# Varying a minibinder against a DUF402 protein

The starting design is a 91-residue minibinder that lays its first strand alongside a strand of its target, a DUF402 domain-containing protein from Anaerotignum. All structures and outcomes here are computed predictions, and none comes from an experiment.

Target sequence: MGCAASEGKIQPWHFLLFLNKKKELVYYYCDIIETAYLKAENAYIFTDLLADVIIHPDGAVEVVDLGELSDALEDGSITEREIKLALRNLDSLLQVIYSGGLPEMIHFMEEKV

Starting binder sequence: RRRRFRPDDAIAPELDALRRFARRDSDFMVMVLFPTPDGGPRLAQLENDLSPDGNRFTVRLTDPDGNVLYEATDPDMEDALDEFIDLIFRV

Co-folded model of the target and the binder:
Amino acid sequence: MGCAASEGKIQPWHFLLFLNKKKELVYYYCDIIETAYLKAENAYIFTDLLADVIIHPDGAVEVVDLGELSDALEDGSITEREIKLALRNLDSLLQVIYSGGLPEMIHFMEEKV
Amino acid sequence: RRRRFRPDDAIAPELDALRRFARRDSDFMVMVLFPTPDGGPRLAQLENDLSPDGNRFTVRLTDPDGNVLYEATDPDMEDALDEFIDLIFRV
């Protein structure tokens, strides 16, 4: 069964897997983004929404840069629409993490370790 | 060729995380899984394999079947980071 990007889904985040030289997990870094599909270019455009999540090997979850969202709205570098989207995407990511869905989401990456 | 959006802002936080983690003179590996419109997900890898001769950064792109679509090595971290980001955001 061919699985298109619509399956593995246009997730509203990027996952970075950081490993040490023994191939041991140091942490996951999740960047909260907006994904847009440009049909004419057949390409995805990813826009940083300024919120990030760090997931540690012991399971601790650290949400970072939320103050940056507030500052960005105040100075006009991010819009109210983008703030709302950042909050929705962050909530979705946290629900996946807290429900134990992370292994399925990163299965392909784990196969390459 | 024409650009609608630049993902530069989208990669700035990842660059900061990479730079804090990926320091010269340290062995490490970073992987990013991202979707593509025409072939499913891709895995981009950035690895420093420190040797007696110094840093050796390898940038690699793999498809879901395990085929290596791109691979390059570079002793300079900033050049390797640029290539790594290009694989993810400027396809």
């Amino acid at each position: 069964m061919g699985c298109a990007a619509s399956e593995g889904k246009i997730q509203p985040w990027h996952f970075l897997l950081f490993l040490n030289k023994k191939k041991e997990l140091v942490y996951y870094y999740c960047d909260i983004i907006e994904t847009a599909y440009l049909k004419a270019e057949n390409a995805y455009i990813f826009t940083d929404l300024l919120a990030d999540v760090i997931i540690h090997p012991d399971g601790a979850v650290e949400v970072v840069d939320l103050g940056e969202l507030s500052d960005a709205l105040e100075d006009g570098s991010i819009t109210e629409r983008e703030i709302k989207l950042a909050l929705r995407n962050l909530d979705s990511l946290l629900q996946v993490i807290y429900s134990g869905g992370l292994p399925e989401m990163i299965h392909f990456m784990e196969e390459k370790v | 060729r024409r650009r609608r959006f630049r993902p530069d802002d989208a990669i700035a936080p990842e660059l900061d995380a990479l730079r804090r983690f990926a320091r010269r003179d340290s062995d490490f590996m970073v992987m990013v899984l991202f979707p593509t419109p025409d072939g499913g997900p891709r895995l981009a890898q950035l690895e420093n394999d420190l040797s007696p001769d110094g840093n050796r950064f390898t940038v690699r792109l793999t498809d879901p079947d395990g085929n290596v679509l791109y691979e390059a090595t570079d002793p300079d971290m900033e050049d390797a980071l640029d290539e790594f980001i290009d694989l993810i955001f400027r396809v």

Binder Met29 and Met31 form backbone hydrogen bonds with target Leu19 and Leu17. The binder's first helix covers target Leu16, Phe18 and Tyr29, while its Pro35 and Pro37 rest near target Tyr44. Each candidate is built from and compared with the template, meaning the best design so far. All mutations are in the binder.

## Valine in place of Phe21, serine in place of Phe34, leucine in place of Arg42

How do these helix and strand mutations fare? The calculation disfavors them, and no reliable pose emerges. In the template, Phe21 lies against target Phe18, Leu19 and Val26, whereas Phe34 only grazes target His14 and Arg42 has no lasting partner. Valine may be too small to cover that hydrophobic patch, though its effect is not isolated.

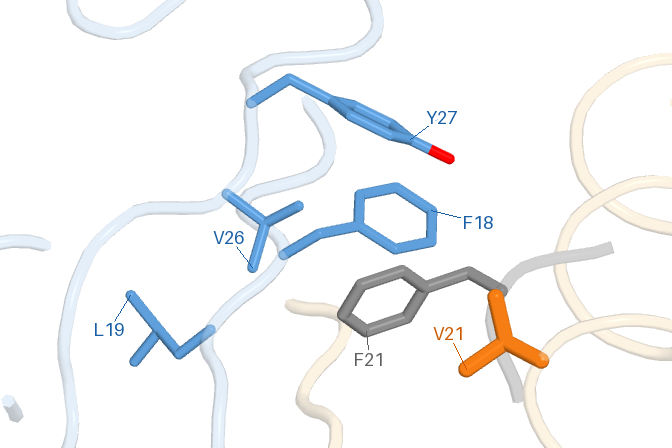
Valine in place of Phe21, overlaid on the earlier pose near target Phe18, Leu19 and Val26, with the old side chain gray, the new orange and target residues blue. Throughout, dashed lines are the polar contacts of just the one model drawn; only those that persist from model to model count as bonds in the text.

## Leucine in place of Thr62

What does this mutation in the third strand do? It is computed to be favorable, and the candidate becomes the template. Threonine brushes target Lys112 and leucine has no steady target contact, so the contacts do not explain the gain.

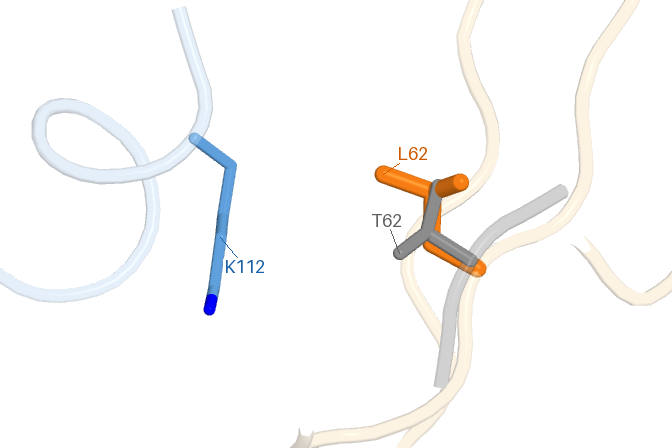
Leucine in place of Thr62, near target Lys112.

## Tyrosine in place of Met29, threonine in place of Val30

How does the first strand take this pair? The candidate is inferior by the score and cannot be placed with confidence. Template Met29 sits on target Leu19, and Val30 on target Leu16 and Phe18. Threonine's hydroxyl may suit those nonpolar neighbors poorly, or tyrosine may crowd the paired strands.

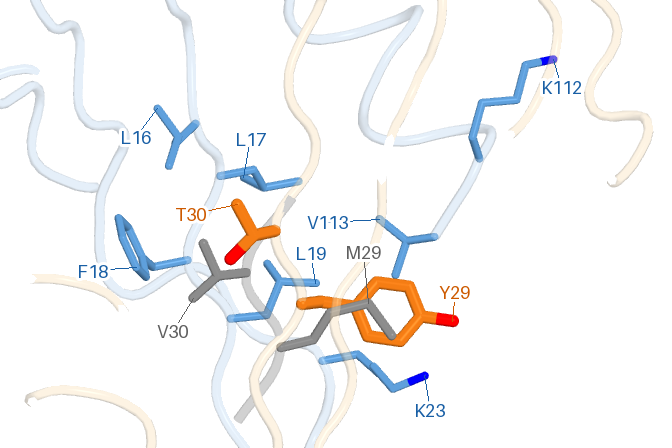
Tyrosine in place of Met29 and threonine in place of Val30, near target Leu16, Phe18 and Leu19.

## Glutamate in place of Ala17, tyrosine in place of Phe89

What follows from one mutation in each helix? The modelled interaction gets stronger, and both are carried forward. Ala17 reaches only target Tyr29, but glutamate lies along target Phe18, Tyr27 and Tyr29 and hydrogen-bonds to Tyr27. Tyr89 gives up phenylalanine's contacts with target His14 and Phe46 in this model. Glutamate's reach is the likelier explanation, although neither mutation is tried alone.

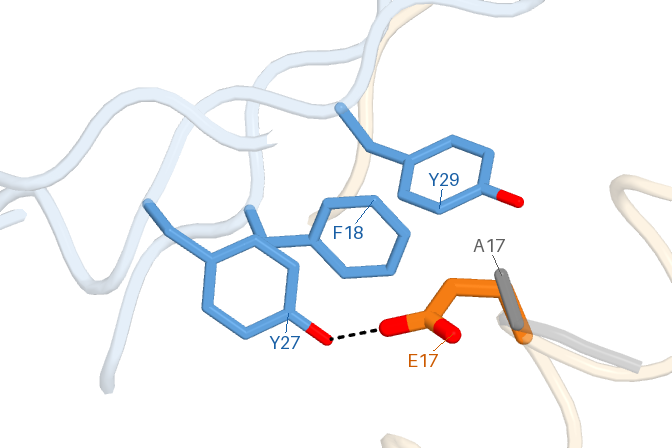
Glutamate in place of Ala17, with target Phe18, Tyr27 and Tyr29.

## Isoleucine in place of Arg4, tyrosine in place of Phe5, arginine in place of Asp16

Do these mutations near the amino terminus matter? They are predicted to be harmless but bring no gain, so the template stays. Arg16 gains a salt bridge with target Glu68, while Tyr5 only skims target Thr47, where phenylalanine packs. Position 4 has no steady partner either way. A new salt bridge evidently need not improve a candidate.

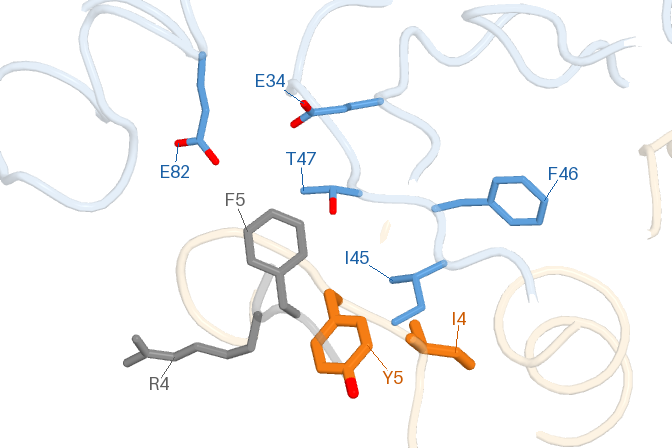
Isoleucine in place of Arg4 and tyrosine in place of Phe5, near target Ile45, Phe46 and Thr47.

## Asparagine in place of Arg2

What is the effect of removing this charge from the opening loop? The calculation is about indifferent, and the template is kept. Arginine's salt bridges to target Glu68 and Asp75 vanish with nothing replacing them, suggesting that these links from a probably mobile tail contribute little.

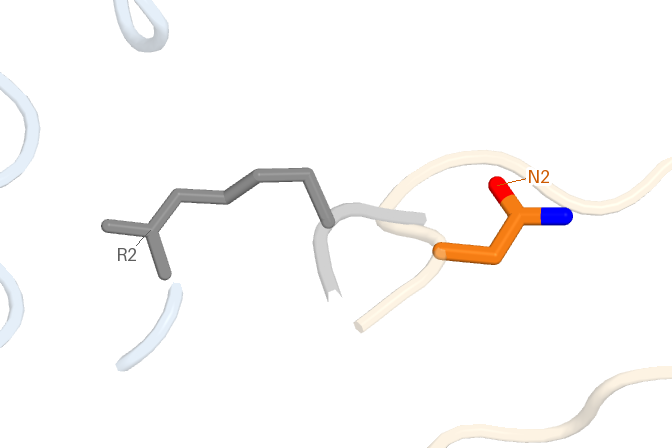
Asparagine in place of Arg2, with the old binder overlaid on the new pose and no target residue close enough to draw.

## Tyrosine in place of Val30, histidine in place of Pro35

What happens with these aromatic side chains on the first strand? The calculation strongly disfavors them and finds no trustworthy pose. In the template, Val30 meets target Phe18, and Pro35 nestles among target Ile10, Tyr44 and Phe46. Either site may lack room for an aromatic ring.

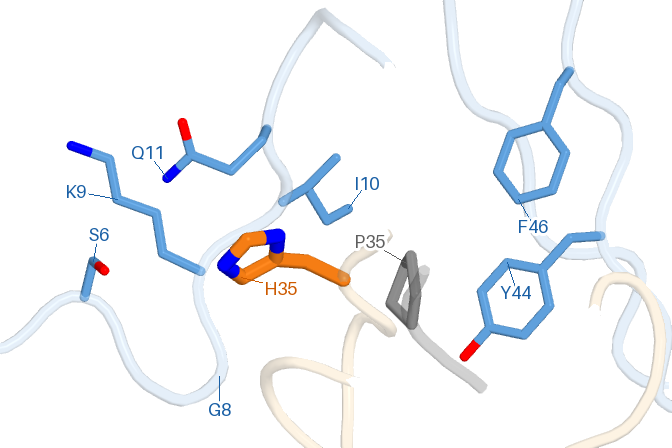
Histidine in place of Pro35, near target Ile10, Tyr44 and Phe46.

## Tyrosine in place of Phe5, glutamate in place of Arg24, lysine in place of Pro41

How does this scattered trio compare? It is computed to be unfavorable. Binder Tyr5 and Arg3 gain backbone hydrogen bonds to target Phe46 and Asp48. However, Glu24 loses arginine's light touch on target Val26, Lys41 loses proline's contact with target Gly8, and binder Pro35 and Pro37 leave target Phe46 and Asn42. The lost packing may outweigh the new bonds.

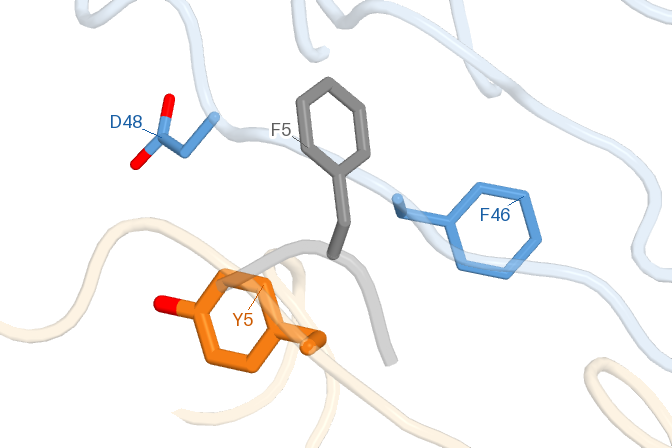
Tyrosine in place of Phe5, near target Phe46 and Asp48, with the old binder overlaid on the new pose.

## Isoleucine in place of Val30, alanine in place of Val32

Does resizing these strand side chains make a difference? The modelled interaction is about as strong, so the template stands. Position 30 still meets target Phe18 and position 32 still meets target Leu16, while binder Leu33 adds a backbone hydrogen bond to target Phe15. Modest nonpolar changes appear to fit here.

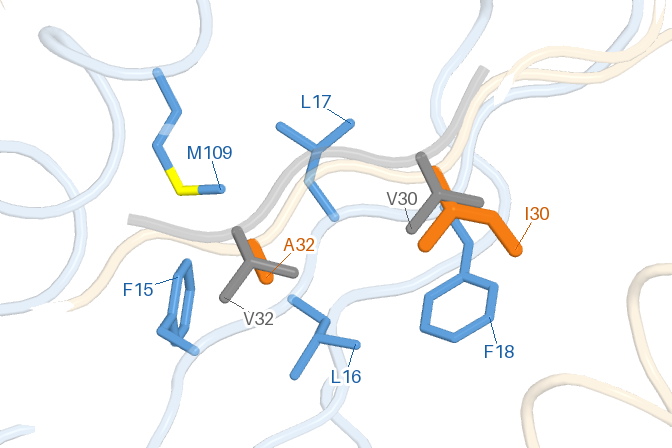
Isoleucine in place of Val30 and alanine in place of Val32, near target Leu16 and Phe18.

## Leucine in place of Met29, arginine in place of Glu47

What comes of mutating the first and second strands together? The pair is predicted to be very harmful. Leu29 preserves the backbone bond and packing with target Leu19 and adds target Val113. Arg47, however, replaces a salt bridge to target Lys23 with a close approach of positive charges, making repulsion the likelier cause.

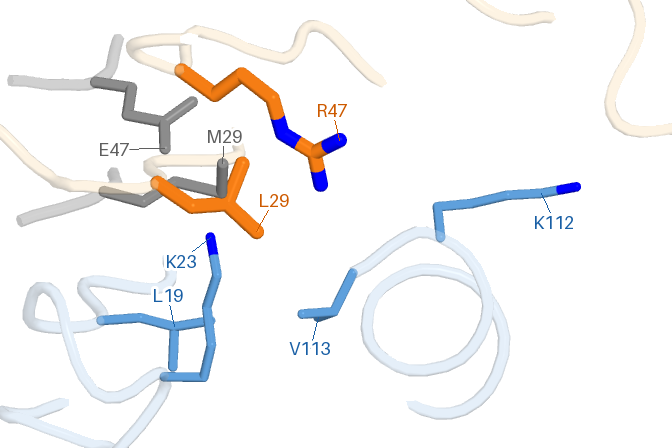
Leucine in place of Met29 and arginine in place of Glu47, with target Leu19, Lys23 and Val113.

## Tyrosine in place of Phe5, arginine in place of Pro35 and of Pro41

How does a candidate without these prolines fare? It is about level by the score and is not adopted. Arg35 trades target Ile10, Tyr44 and Phe46 for contact with target Lys9 and a backbone hydrogen bond to Gln11. Arg41 leaves target Gly8, salt-bridges to Glu104 and lies against Phe108. Tyr5 only grazes the target. Gains and losses may cancel.

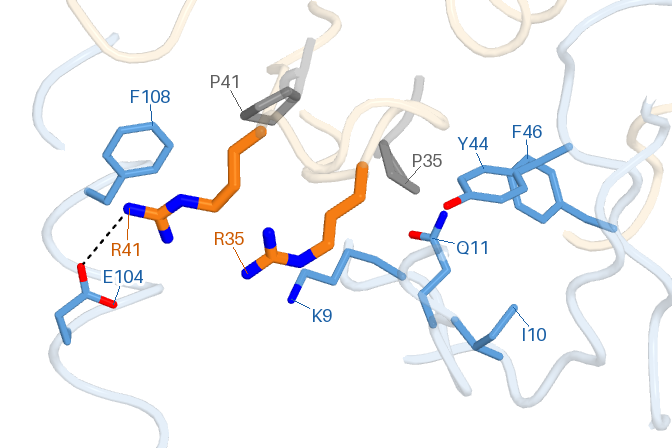
Arginine in place of Pro35 and of Pro41, with target Lys9, Gln11, Glu104 and Phe108.

## Glycine in place of Ala10, leucine in place of Pro41 and of Glu47

Where do these loop and second-strand mutations lead? The modelled interaction gets weaker. Leu47 cannot form the salt bridge to target Lys23, Leu41 swaps target Gly8 for a faint touch on Ile10, and binder Pro35 slips off target Tyr44 and Phe46. Position 10 has no steady contact before or after. Either the lost charge pair or the looser packing could be responsible.

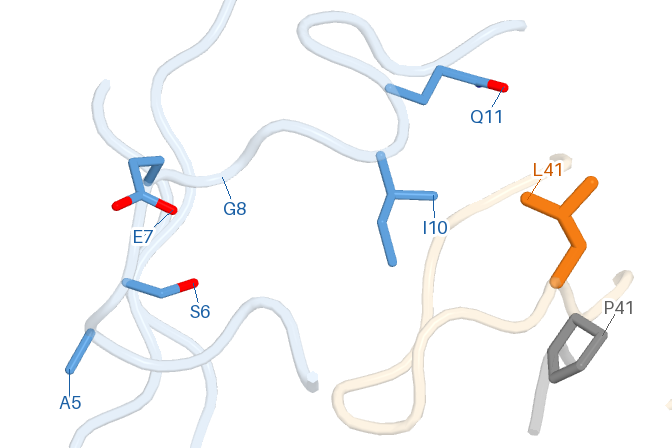
Leucine in place of Pro41, near target Gly8 and Ile10.

## Isoleucine in place of Arg4, glutamine in place of Asp25, leucine in place of Met31

What do these loop and first-strand mutations bring? The calculation favors them, and all enter the template. Leu31 keeps its backbone bond to target Leu17 and its packing on Leu17 and Val113, but drops Met109. Gln25 newly brushes target Asn20 and Val26, while Ile4 has no lasting partner. Binder Met29 gains target Lys23 and Val113, and binder Leu33 bonds to the backbone of target Phe15. The strands may pair more snugly, though no single mutation can be credited.

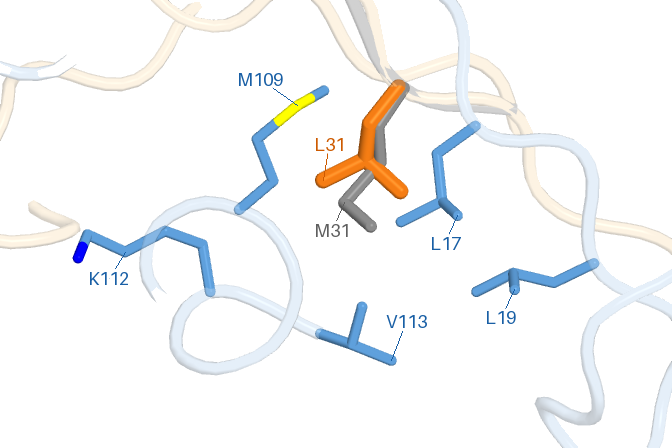
Leucine in place of Met31, with target Leu17, Met109 and Val113.

## Methionine in place of Phe21, phenylalanine in place of Arg90

How do these two helix mutations compare with the template? The candidate is far inferior by the score. Phe21 spans target Phe18, Val26 and Tyr27, but methionine retains only Phe18, and binder Glu17 stops packing against target Tyr27 and Tyr29. Position 90 has no steady target contact in either form. As with valine earlier, losing the ring at position 21 plausibly undermines the helix's seat.

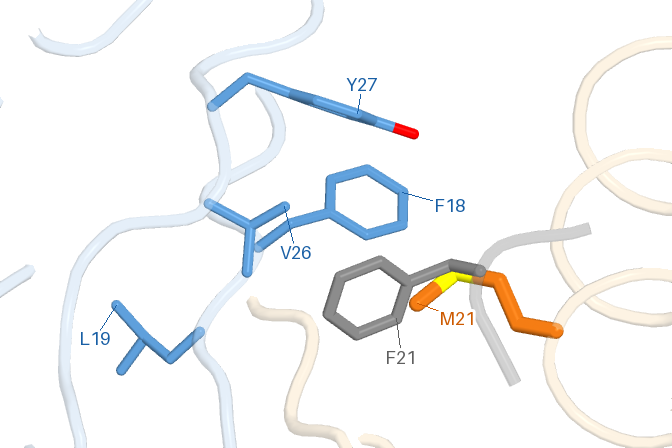
Methionine in place of Phe21, with target Phe18, Val26 and Tyr27.

## Phenylalanine in place of Met29, glutamate in place of Tyr89

What results from adding a ring to the first strand and taking one from the last helix? The pair is computed to be unfavorable. Phe29 holds target Leu19 and Lys23 but loses Val113. Glu89 merely skims target Phe46, against which Tyr89 packs in the current template. Binder Leu33 also loses its backbone bond to target Phe15. New salt bridges to target Lys21 apparently do not compensate.

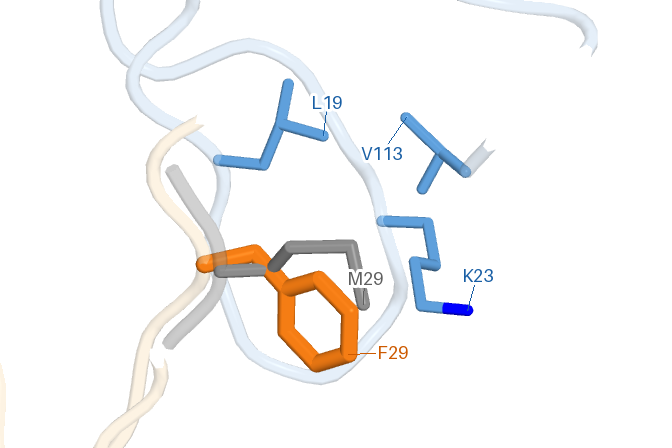
Phenylalanine in place of Met29, with target Leu19, Lys23 and Val113.

## Glutamate in place of Asp27, leucine in place of Met29, methionine in place of Ile88

Do these conservative mutations change anything? They are predicted to be helpful, and the candidate becomes the template. Glu27 keeps its backbone bond to target Lys21, Leu29 keeps target Leu19, Lys23 and Val113, and Met88 touches target Phe46 more lightly than isoleucine does. Such similar contacts leave the gain unexplained. Leucine's tolerance here does further implicate Arg47 in the earlier pairing.

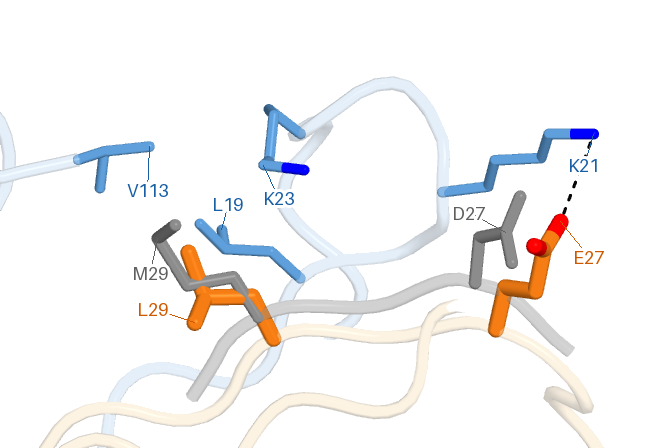
Glutamate in place of Asp27 and leucine in place of Met29, with target Leu19, Lys21, Lys23 and Val113.

## Tyrosine in place of Phe5, aspartate in place of Ser26, arginine in place of Pro41

How does the template respond to this combination? The modelled interaction weakens, and the pose shifts. Arg41 again reaches target Glu104 and Phe108, but abandons proline's seat on target Ser6, Glu7 and Gly8. Tyr5 gains a backbone bond to target Phe46, and position 26 remains without a steady partner. Binder Leu33 loses target Ala5, and binder Pro35 loses target Gly8 and Tyr44, so lost packing may again outweigh new polar bonds.

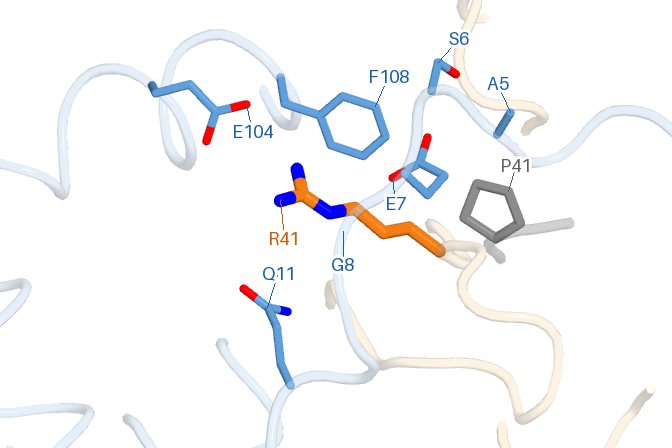
Arginine in place of Pro41, with target Ser6, Glu7, Gly8, Glu104 and Phe108.

## Isoleucine in place of Val30

What does one extra carbon on the first strand do? It is predicted to be neutral, and valine stays. Both residues pack against target Phe18, so the site seems to accept either branched hydrocarbon.

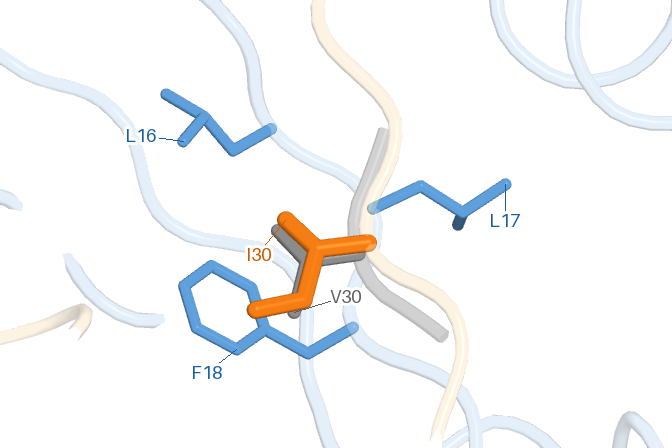
Isoleucine in place of Val30, with target Leu16, Leu17 and Phe18.

## The final design

The best design is the template completed by Glu27, Leu29 and Met88, which also carries Ile4, Glu17, Gln25, Leu31, Leu62 and Tyr89. It is far superior to the start by the score, and its interface is predicted with confidence.

Final binder sequence: RRRIFRPDDAIAPELDELRRFARRQSEFLVLVLFPTPDGGPRLAQLENDLSPDGNRFTVRLLDPDGNVLYEATDPDMEDALDEFIDLMYRV

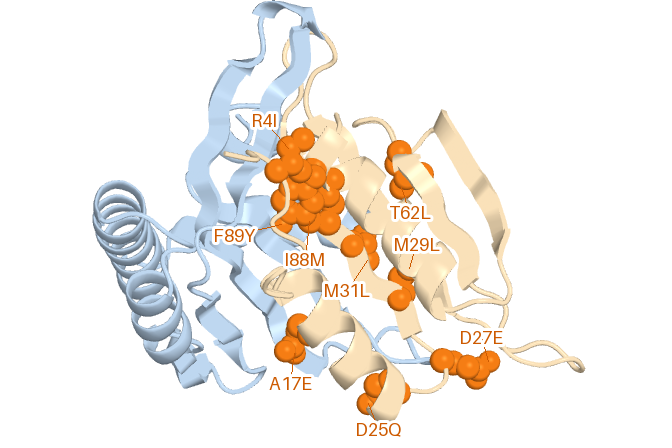
The final complex, with the target pale blue, the binder pale orange and side chains that differ from the start as orange spheres.

## What this target wants from a binder

The predictions favor a strand whose backbone pairs with target Leu17, Leu19 and Lys21. Aliphatic side chains suit it: leucine at binder positions 29, 31 and 33, and valine or isoleucine at 30. On the first helix, they favor phenylalanine at 21 over target Phe18, Val26 and Tyr27, with glutamate at 17 bonding to that tyrosine. Binder Glu47 complements target Lys23, and binder Tyr89 covers target Phe46. Binder prolines 35, 37 and 41 supply packing from target Ser6 to Ile10 and around target Tyr44, although a candidate with arginines at 35 and 41 holds level.

The calculations disfavor candidates that lose the ring at binder position 21, lose the acid at 47, put an aromatic ring at 29, or put threonine or tyrosine at 30. These warnings come from combined mutations and remain inferences. Extra polar bonds at the periphery are not predicted to repay lost packing.